# Fitting a nanobody to a bacterial DUF3343 protein

How can a binder cover greasy side chains without stranding the polar groups between them? That is the problem at this site on a bacterial DUF3343 domain-containing protein, where helix, loop and strand mix hydrocarbon surface with charges and exposed backbone. All structures and binding effects described here are computed, not measured in a laboratory.

Target sequence: MESNVLYLFKNTRAVILAQKSIIKLNLKCLIIPVPRTISSECGMCIETKKSNEELIDKTLDELGIYYHKK

Starting nanobody: QVQLQESGGGLVQAGGSLRLSCAASGHTSSLYGVGWFRQAPGKEREFVGAISLVYGDTSYADSVKDRFTISRDNAKNTVYLEMNNLKPEDTAVYYCAASEFLYKFPYLQDLYAYWGQGTQVTVSS

Modelled complex:
């Protein structure tokens, strides 16, 4: 069963830059509000399929973009 | 900088059809999504539909679903809104809007950084 993973970033600019990088990998990802179960503060994060995790992690690490997964 | 220009509006009888165009110019390679919105006199602006310029998928407001179709021509940097079986309640100024990212909920107006000037659609009974 395919599930999603969330990528959280320090600010909105990082979220947008990360989405652009993931799209260049030809992977689907969408920006959503951070679920309240994770944080009570407003913010945005990236939702993508868990199967994309390895490629996304590698790409974000190579670009020096800090992130946290949930 | 991105500029959007709508065209194709006009007067049409109920049951008729129109195709609106949204032409984009400037840094158009930065655009990831386009939405169509409309505003009737005395009402708040409402979502009509949207297209992802990345994935090609579309979404529509319930009131226009199955009557309106959004498509694009990548070579011309143009997005179209094909409106069929038009009703008097479709009378409004139609706006296209564009975003540099893809949000899961494209009906939220605040997510669009660029807006056209609007084109009037009038549907007579």
């Amino acid at each position: 069963m395919e599930s999603n993973v969330l990528y959280l970033f320090k600010n909105t600019r990082a979220v947008i830059l990360a989405q652009k990088s993931i799209i260049k990998l030809n992977l689907k990802c969408l920006i959503i509000p951070v679920p309240r179960t994770i944080s009570s503060e407003c913010g945005m994060c990236i939702e993508t399929k868990k199967s994309n995790e390895e490629l996304i992690d590698k790409t974000l690490d190579e670009l020096g973009i800090y992130y946290h997964k949930k | 900088q991105v500029q959007l220009q709508e065209s194709g509006g006009g007067l049409v009888q109920a049951g008729g059809s129109l195709r609106l165009s949204c032409a984009a110019s400037g840094h158009t390679s930065s655009l990831y999504g386009v939405g169509w919105f409309r505003q009737a006199p005395g009402k708040e602006r409402e979502f009509v539909g949207a297209i992802s310029l990345v994935y090609g998928d579309t979404s529509y407001a319930d009131s226009v679903k199955d009557r309106f179709t959004i498509s694009r021509d990548n070579a011309k940097n143009t997005v179209y809104l094909e409106m069929n079986n038009l009703k008097p309640e479709d009378t409004a100024v139609y706006y296209c809007a564009a975003s540099e990212f893809l949000y899961k909920f494209p009906y939220l107006q605040d997510l669009y950084a660029y807006w056209g000037q609007g084109t009037q659609v009038t549907v007579s009974s």

Numbering runs sequentially along each chain, without an antibody scheme. The nanobody's CDR1 and CDR2 meet the target around K20, I23 and K28, while CDR3 lies along the strand containing target I31. Each mutant is made from the running best and compared with it.

## 1. Position 103

What follows from changing Y to R at position 103, in CDR3?

Prediction: The modelled interaction gets much weaker. The tyrosine rests against target I31, I32, P33 and M44, whereas the arginine mutant has no reliable placement. A charge is probably costly on this nonpolar patch.

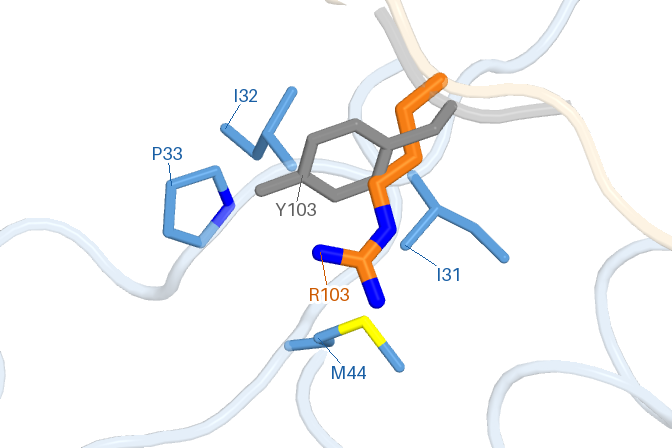
Y to R at position 103, overlaid on the earlier pose, with the old side chain gray, the new one orange and target I31, I32, P33 and M44 blue. These views use one predicted model apiece and draw its polar contacts as dashes; a bond that most other predictions lack is treated as absent in the text.

## 2. Position 103

How does Y to G at position 103 fare?

Prediction: This mutant is predicted to bind far worse, and its position on the target is uncertain. Glycine offers no side chain to cover the patch and makes the loop more flexible; either could explain the loss.

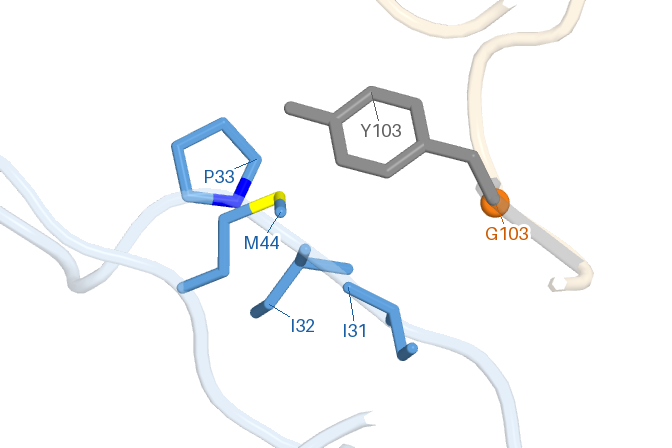
Y to G at position 103, beside target I31, I32, P33 and M44.

## 3. Position 32

What about Y to T at position 32, in CDR1?

Prediction: The replacement is predicted to be strongly deleterious. The tyrosine leans on K20 and I23 of the target helix, and with threonine no dependable complex emerges. The short side chain plausibly cannot reach that surface.

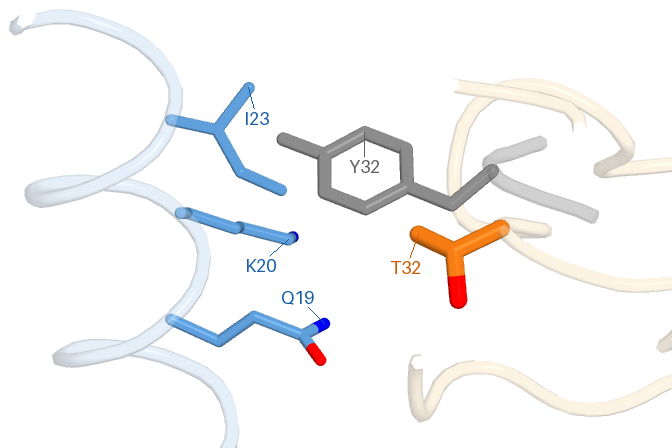
Y to T at position 32, near target Q19, K20 and I23.

## 4. Position 111

What does L to F at position 111, in CDR3, do?

Prediction: The modelled interaction gets stronger, and this mutant becomes the running best. Leucine makes no lasting contact, but phenylalanine reaches target M44. Methionine's polarizable sulfur is a good partner for an aromatic ring, which may account for the gain.

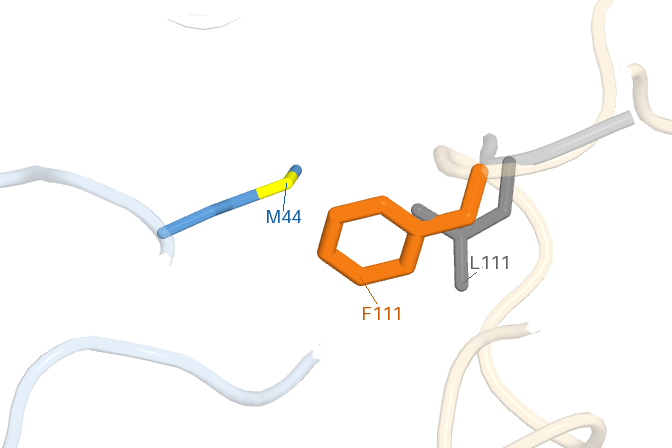
L to F at position 111, with target M44.

## 5. Positions 55, 100, 101 and 103

What comes of combining Y to L at position 55 in CDR2 with E to Y at 100, F to D at 101 and Y to W at 103 in CDR3?

Prediction: Modelled binding is far weaker, with no trustworthy pose. Binder Y55 loses the hydroxyl that can hydrogen-bond to the backbone of target L27 and C29, and a charge displaces F101 from target I16 and I31. Both look costly, but no replacement is isolated.

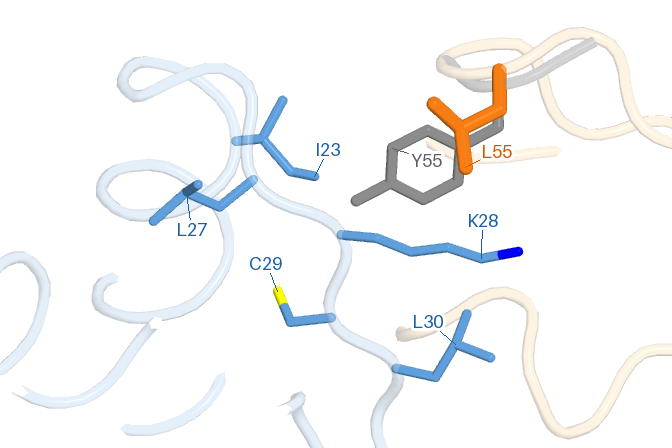
Y to L at position 55, overlaid on the earlier pose, with target L27, K28 and C29.

## 6. Positions 55, 102, 103 and 104

How does the binder respond to Y to W at position 55, L to Y at 102, Y to W at 103 and K to L at 104?

Prediction: It is predicted to bind much worse, and cannot be placed with confidence. Leucine cannot keep K104's salt bridge to target E47, and the larger rings may crowd the binder's backbone pairing with target I31. The blame cannot be divided.

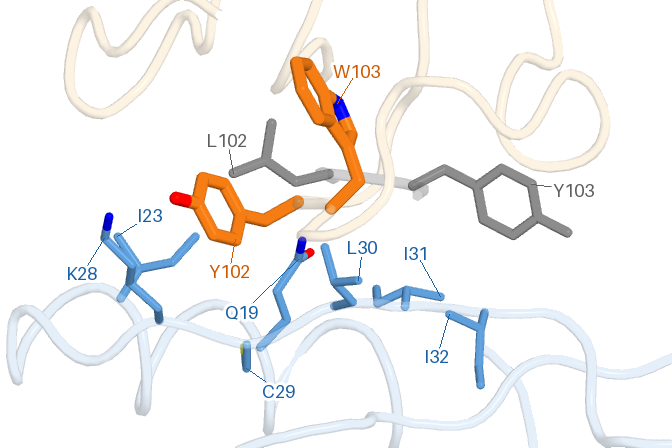
L to Y at position 102 and Y to W at 103, near target Q19, I23, I31 and I32.

## 7. Position 103

What is the effect of Y to F at position 103?

Prediction: The replacement is predicted to be neutral, so the running best stays. Tyrosine touches target I31, I32 and P33 in this design, while phenylalanine keeps only I31. The hydroxyl and the wider contact apparently add little.

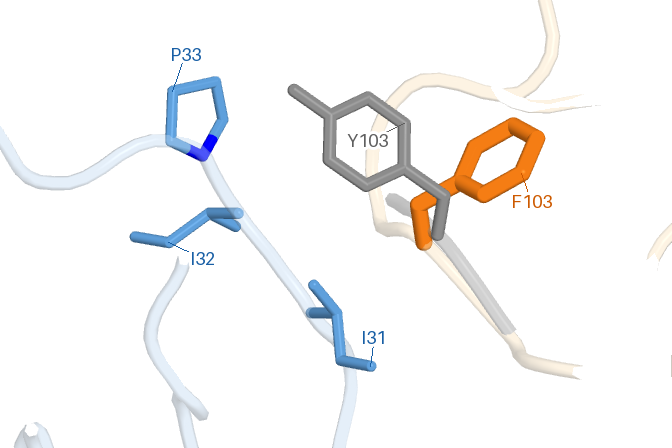
Y to F at position 103, beside target I31, I32 and P33.

## 8. Position 103

And Y to L at position 103?

Prediction: This mutant is predicted to bind better and becomes the running best. Leucine gives up the ring's contacts and only grazes target L30 and I31, but other residues shift. Binder F101 gains target T12, the E100 backbone hydrogen-bonds to target Q19, and Y32 trades target K20 for Q19. A compact hydrophobic side chain may let the loop settle more favorably.

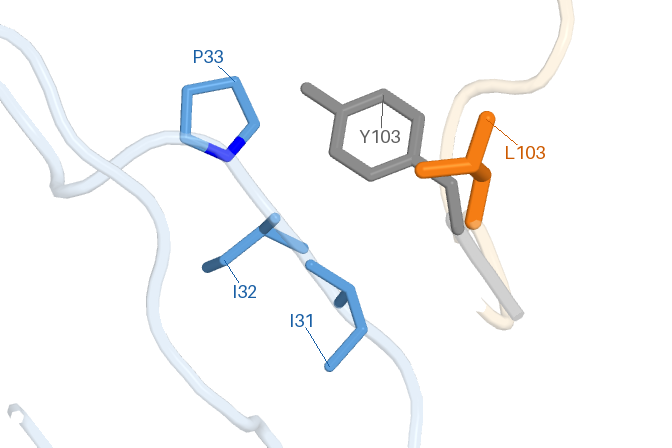
Y to L at position 103, beside target I31, I32 and P33.

## 9. Positions 32, 101, 105 and 110

What happens with Y to L at position 32, F to L at 101, F to Y at 105 and D to G at 110?

Prediction: The modelled interaction gets weaker. Binder position 32 loses target I23, and position 101 loses T12, V15 and I16 while holding I31 and M44. Position 105 keeps its partners, and 110 has no lasting ones either way. Reduced coverage of the helix is a plausible cause, though the replacements are not separated here.

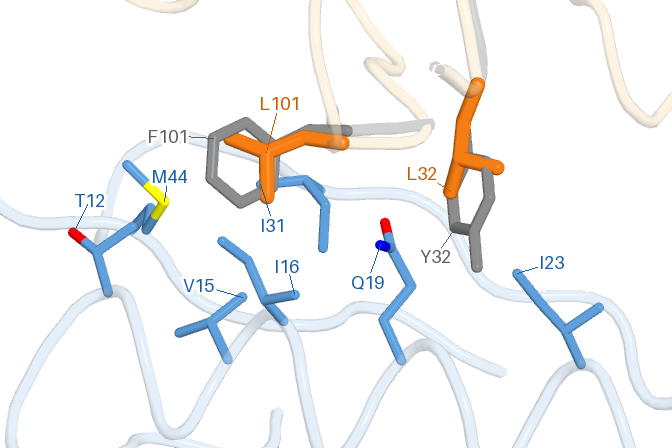
F to L at position 101 and Y to L at 32, with target T12, V15, I16, Q19 and I23.

## 10. Positions 32, 55, 102 and 111

Where do Y to M at position 32, Y to F at 55, L to F at 102 and F to L at 111 lead?

Prediction: The set is predicted to be highly deleterious, leaving the binding geometry unresolved. It removes the Y55 hydroxyl near target C29, alters both 32 and 102 beside target Q19 and I23, and withdraws the F111 ring from target P33 and M44. Any of these could contribute.

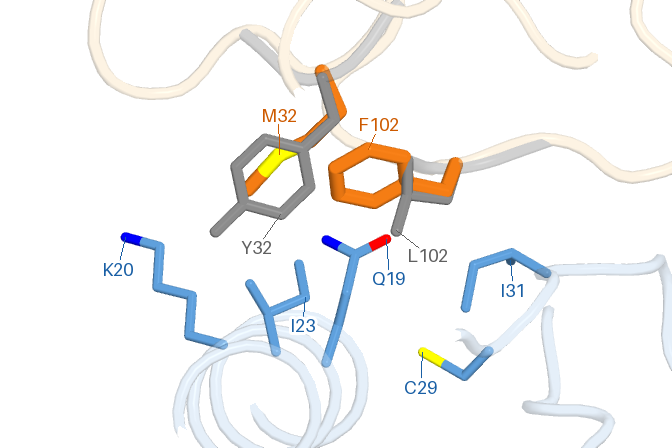
L to F at position 102 and Y to M at 32, near target Q19, K20 and I23.

## 11. Position 101

How does F to Y at position 101 turn out?

Prediction: The mutant is predicted to bind far worse. Tyrosine retains target I16, I31 and M44 but loses T12 and V15. Hydrogen bonds from binder Y55 to the target C29 backbone and from the E100 backbone to target Q19 also disappear. The hydroxyl seems to fit this mostly nonpolar pocket poorly, shifting the binder.

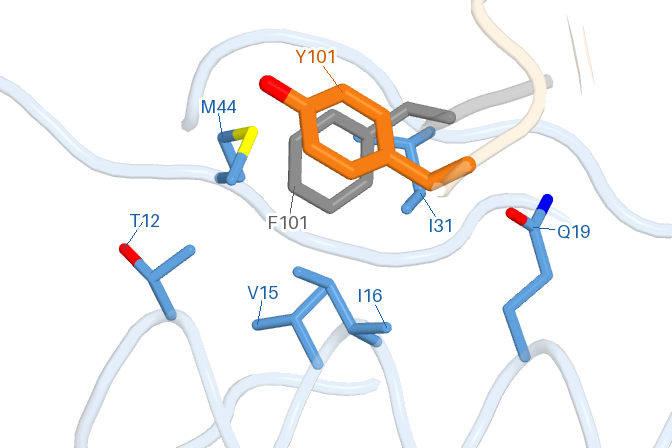
F to Y at position 101, among target T12, V15, I16, I31 and M44.

## 12. Positions 100, 101, 102 and 105

What results from E to R at position 100, F to I at 101, L to S at 102 and F to K at 105?

Prediction: The modelled interaction gets much weaker, and no convincing arrangement is found. The pocket loses its ring, while polar side chains replace those covering target I23, I32 and P33. Lost hydrophobic burial is a likely shared cause.

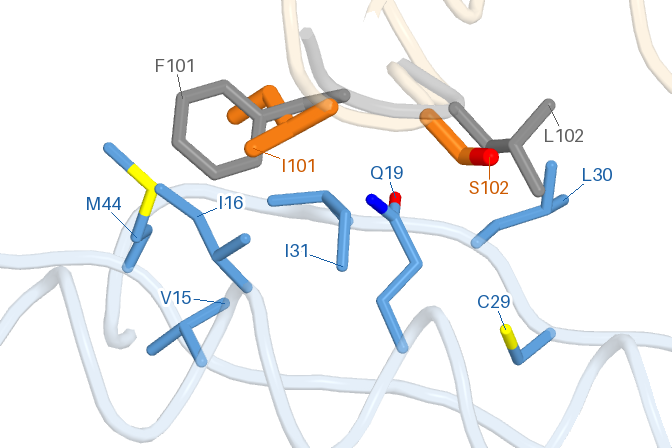
F to I at position 101 and L to S at 102, overlaid on the earlier pose, with target V15, I16, Q19 and I31.

## 13. Position 102

What does L to F at position 102 do by itself?

Prediction: It is predicted to be strongly deleterious. The backbone at 102 still hydrogen-bonds to target Q19 and I31, but the side chain no longer nestles against Q19 and I23. Binder Y55 also loses its bond to the target C29 backbone. The ring is probably too bulky here.

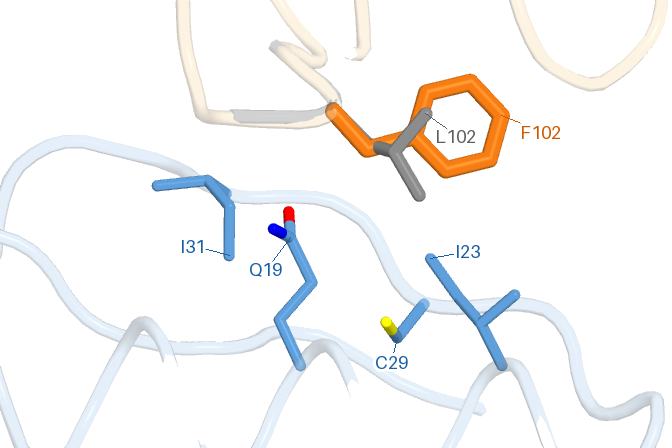
L to F at position 102, with target Q19, I23, C29 and I31.

## 14. Positions 101, 102, 105 and 108

How do F to W at position 101, L to I at 102, F to L at 105 and L to M at 108 fare together?

Prediction: Binding is predicted to be much worse. Positions 101 and 102 keep their partners, but 105 loses target I32 and merely brushes P33, and 108 lets go of P33. Uncovering the proline may hurt, or tryptophan may strain the pocket; the contacts cannot decide.

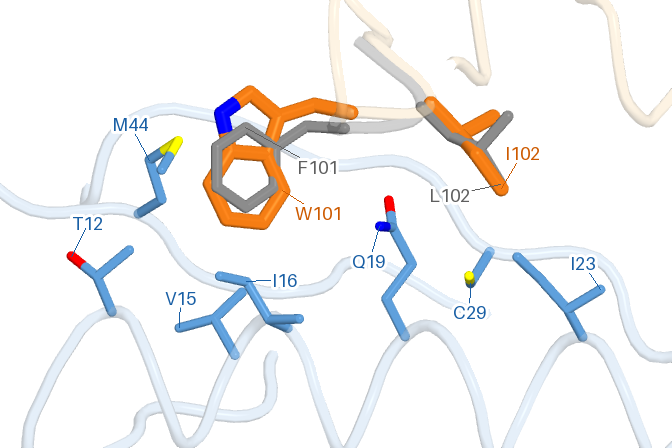
F to W at position 101 and L to I at 102, with target V15, I16, Q19, I23 and M44.

## 15. Position 111

What follows from F to V at position 111?

Prediction: The modelled interaction gets far weaker. Valine still touches target M44 but misses P33, and binder F105 loses P33 too. The larger ring may both cover the proline and support its neighbor.

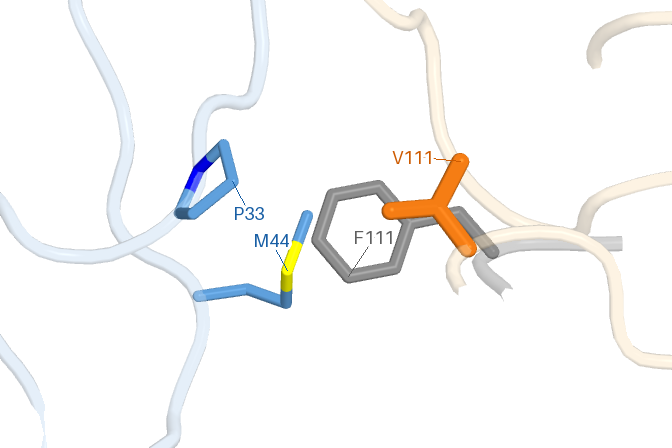
F to V at position 111, with target P33 and M44.

## 16. Position 32

What about Y to L at position 32 alone?

Prediction: This mutant is predicted to bind worse. Leucine keeps target Q19, but both it and binder V54 lose target I23. Together with the threonine result, this suggests that the helix favors a long, broad side chain here.

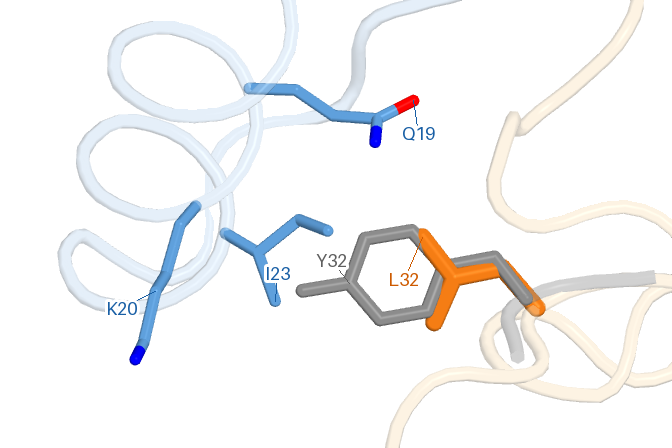
Y to L at position 32, near target Q19, K20 and I23.

## 17. Position 111

How does F to Y at position 111 compare?

Prediction: The replacement is predicted to be deleterious. Both rings touch target P33 and M44, so the contacts do not explain it. One possibility is that the hydroxyl sheds water without finding a hydrogen-bond partner.

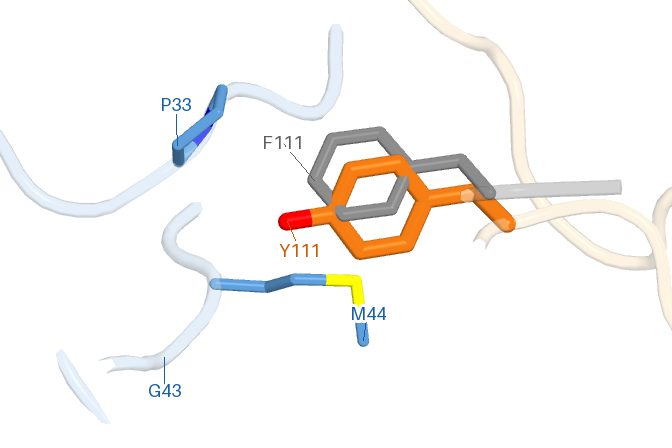
F to Y at position 111, beside target P33, G43 and M44.

## 18. Positions 100, 102, 105 and 106

What comes of E to V at position 100, L to I at 102, F to Y at 105 and P to R at 106?

Prediction: The modelled interaction gets stronger, making this the running best. Valine adds nonpolar contact with target I16 and keeps the backbone bond to Q19. Positions 102 and 105 retain their partners, and 106 has no persistent contact before or after. Binder K104 loses some close contact with target E47, though their salt bridge remains. The valine is an appealing explanation, but no mutant isolates it.

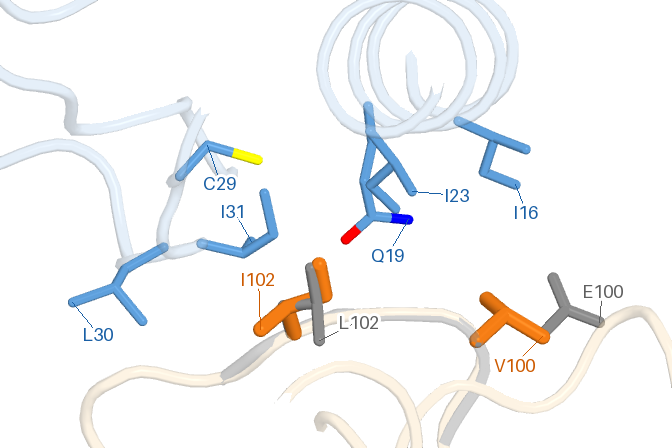
L to I at position 102 and E to V at 100, with target I16, Q19, I23 and I31.

## What this target wants

The overall best carries V100, I102, L103, Y105, R106 and F111. It is predicted to bind far better than the start, with a confidently modelled interface.

Final nanobody: QVQLQESGGGLVQAGGSLRLSCAASGHTSSLYGVGWFRQAPGKEREFVGAISLVYGDTSYADSVKDRFTISRDNAKNTVYLEMNNLKPEDTAVYYCAASVFILKYRYLQDFYAYWGQGTQVTVSS

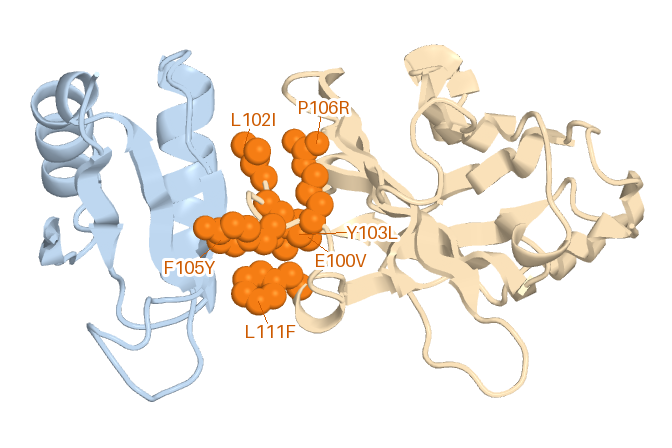
The final complex, with the target pale blue, the binder pale orange and side chains that differ from the start as orange spheres.

The predictions favor a CDR3 whose backbone pairs with target I31 through positions 102 and 104, flanked by well-sized hydrophobic side chains. Phenylalanine suits 101, in the pocket of target T12, V15, I16, I31 and M44, and also 111, over target P33 and M44. Position 102 takes leucine or, in the final combination, isoleucine. Leucine does best at 103, and tyrosine at 32.

The favored design also keeps Y55 bonded to the target loop backbone, K104 paired with target E47, V100 against target I16, and a ring at 105 with L108 over target P33, although none of these is tested alone.

The predictions argue against hydroxyls on the rings at 101 and 111, phenylalanine at 102, arginine or glycine at 103, and smaller side chains at 32 or 111. Fit appears to matter more than sheer bulk.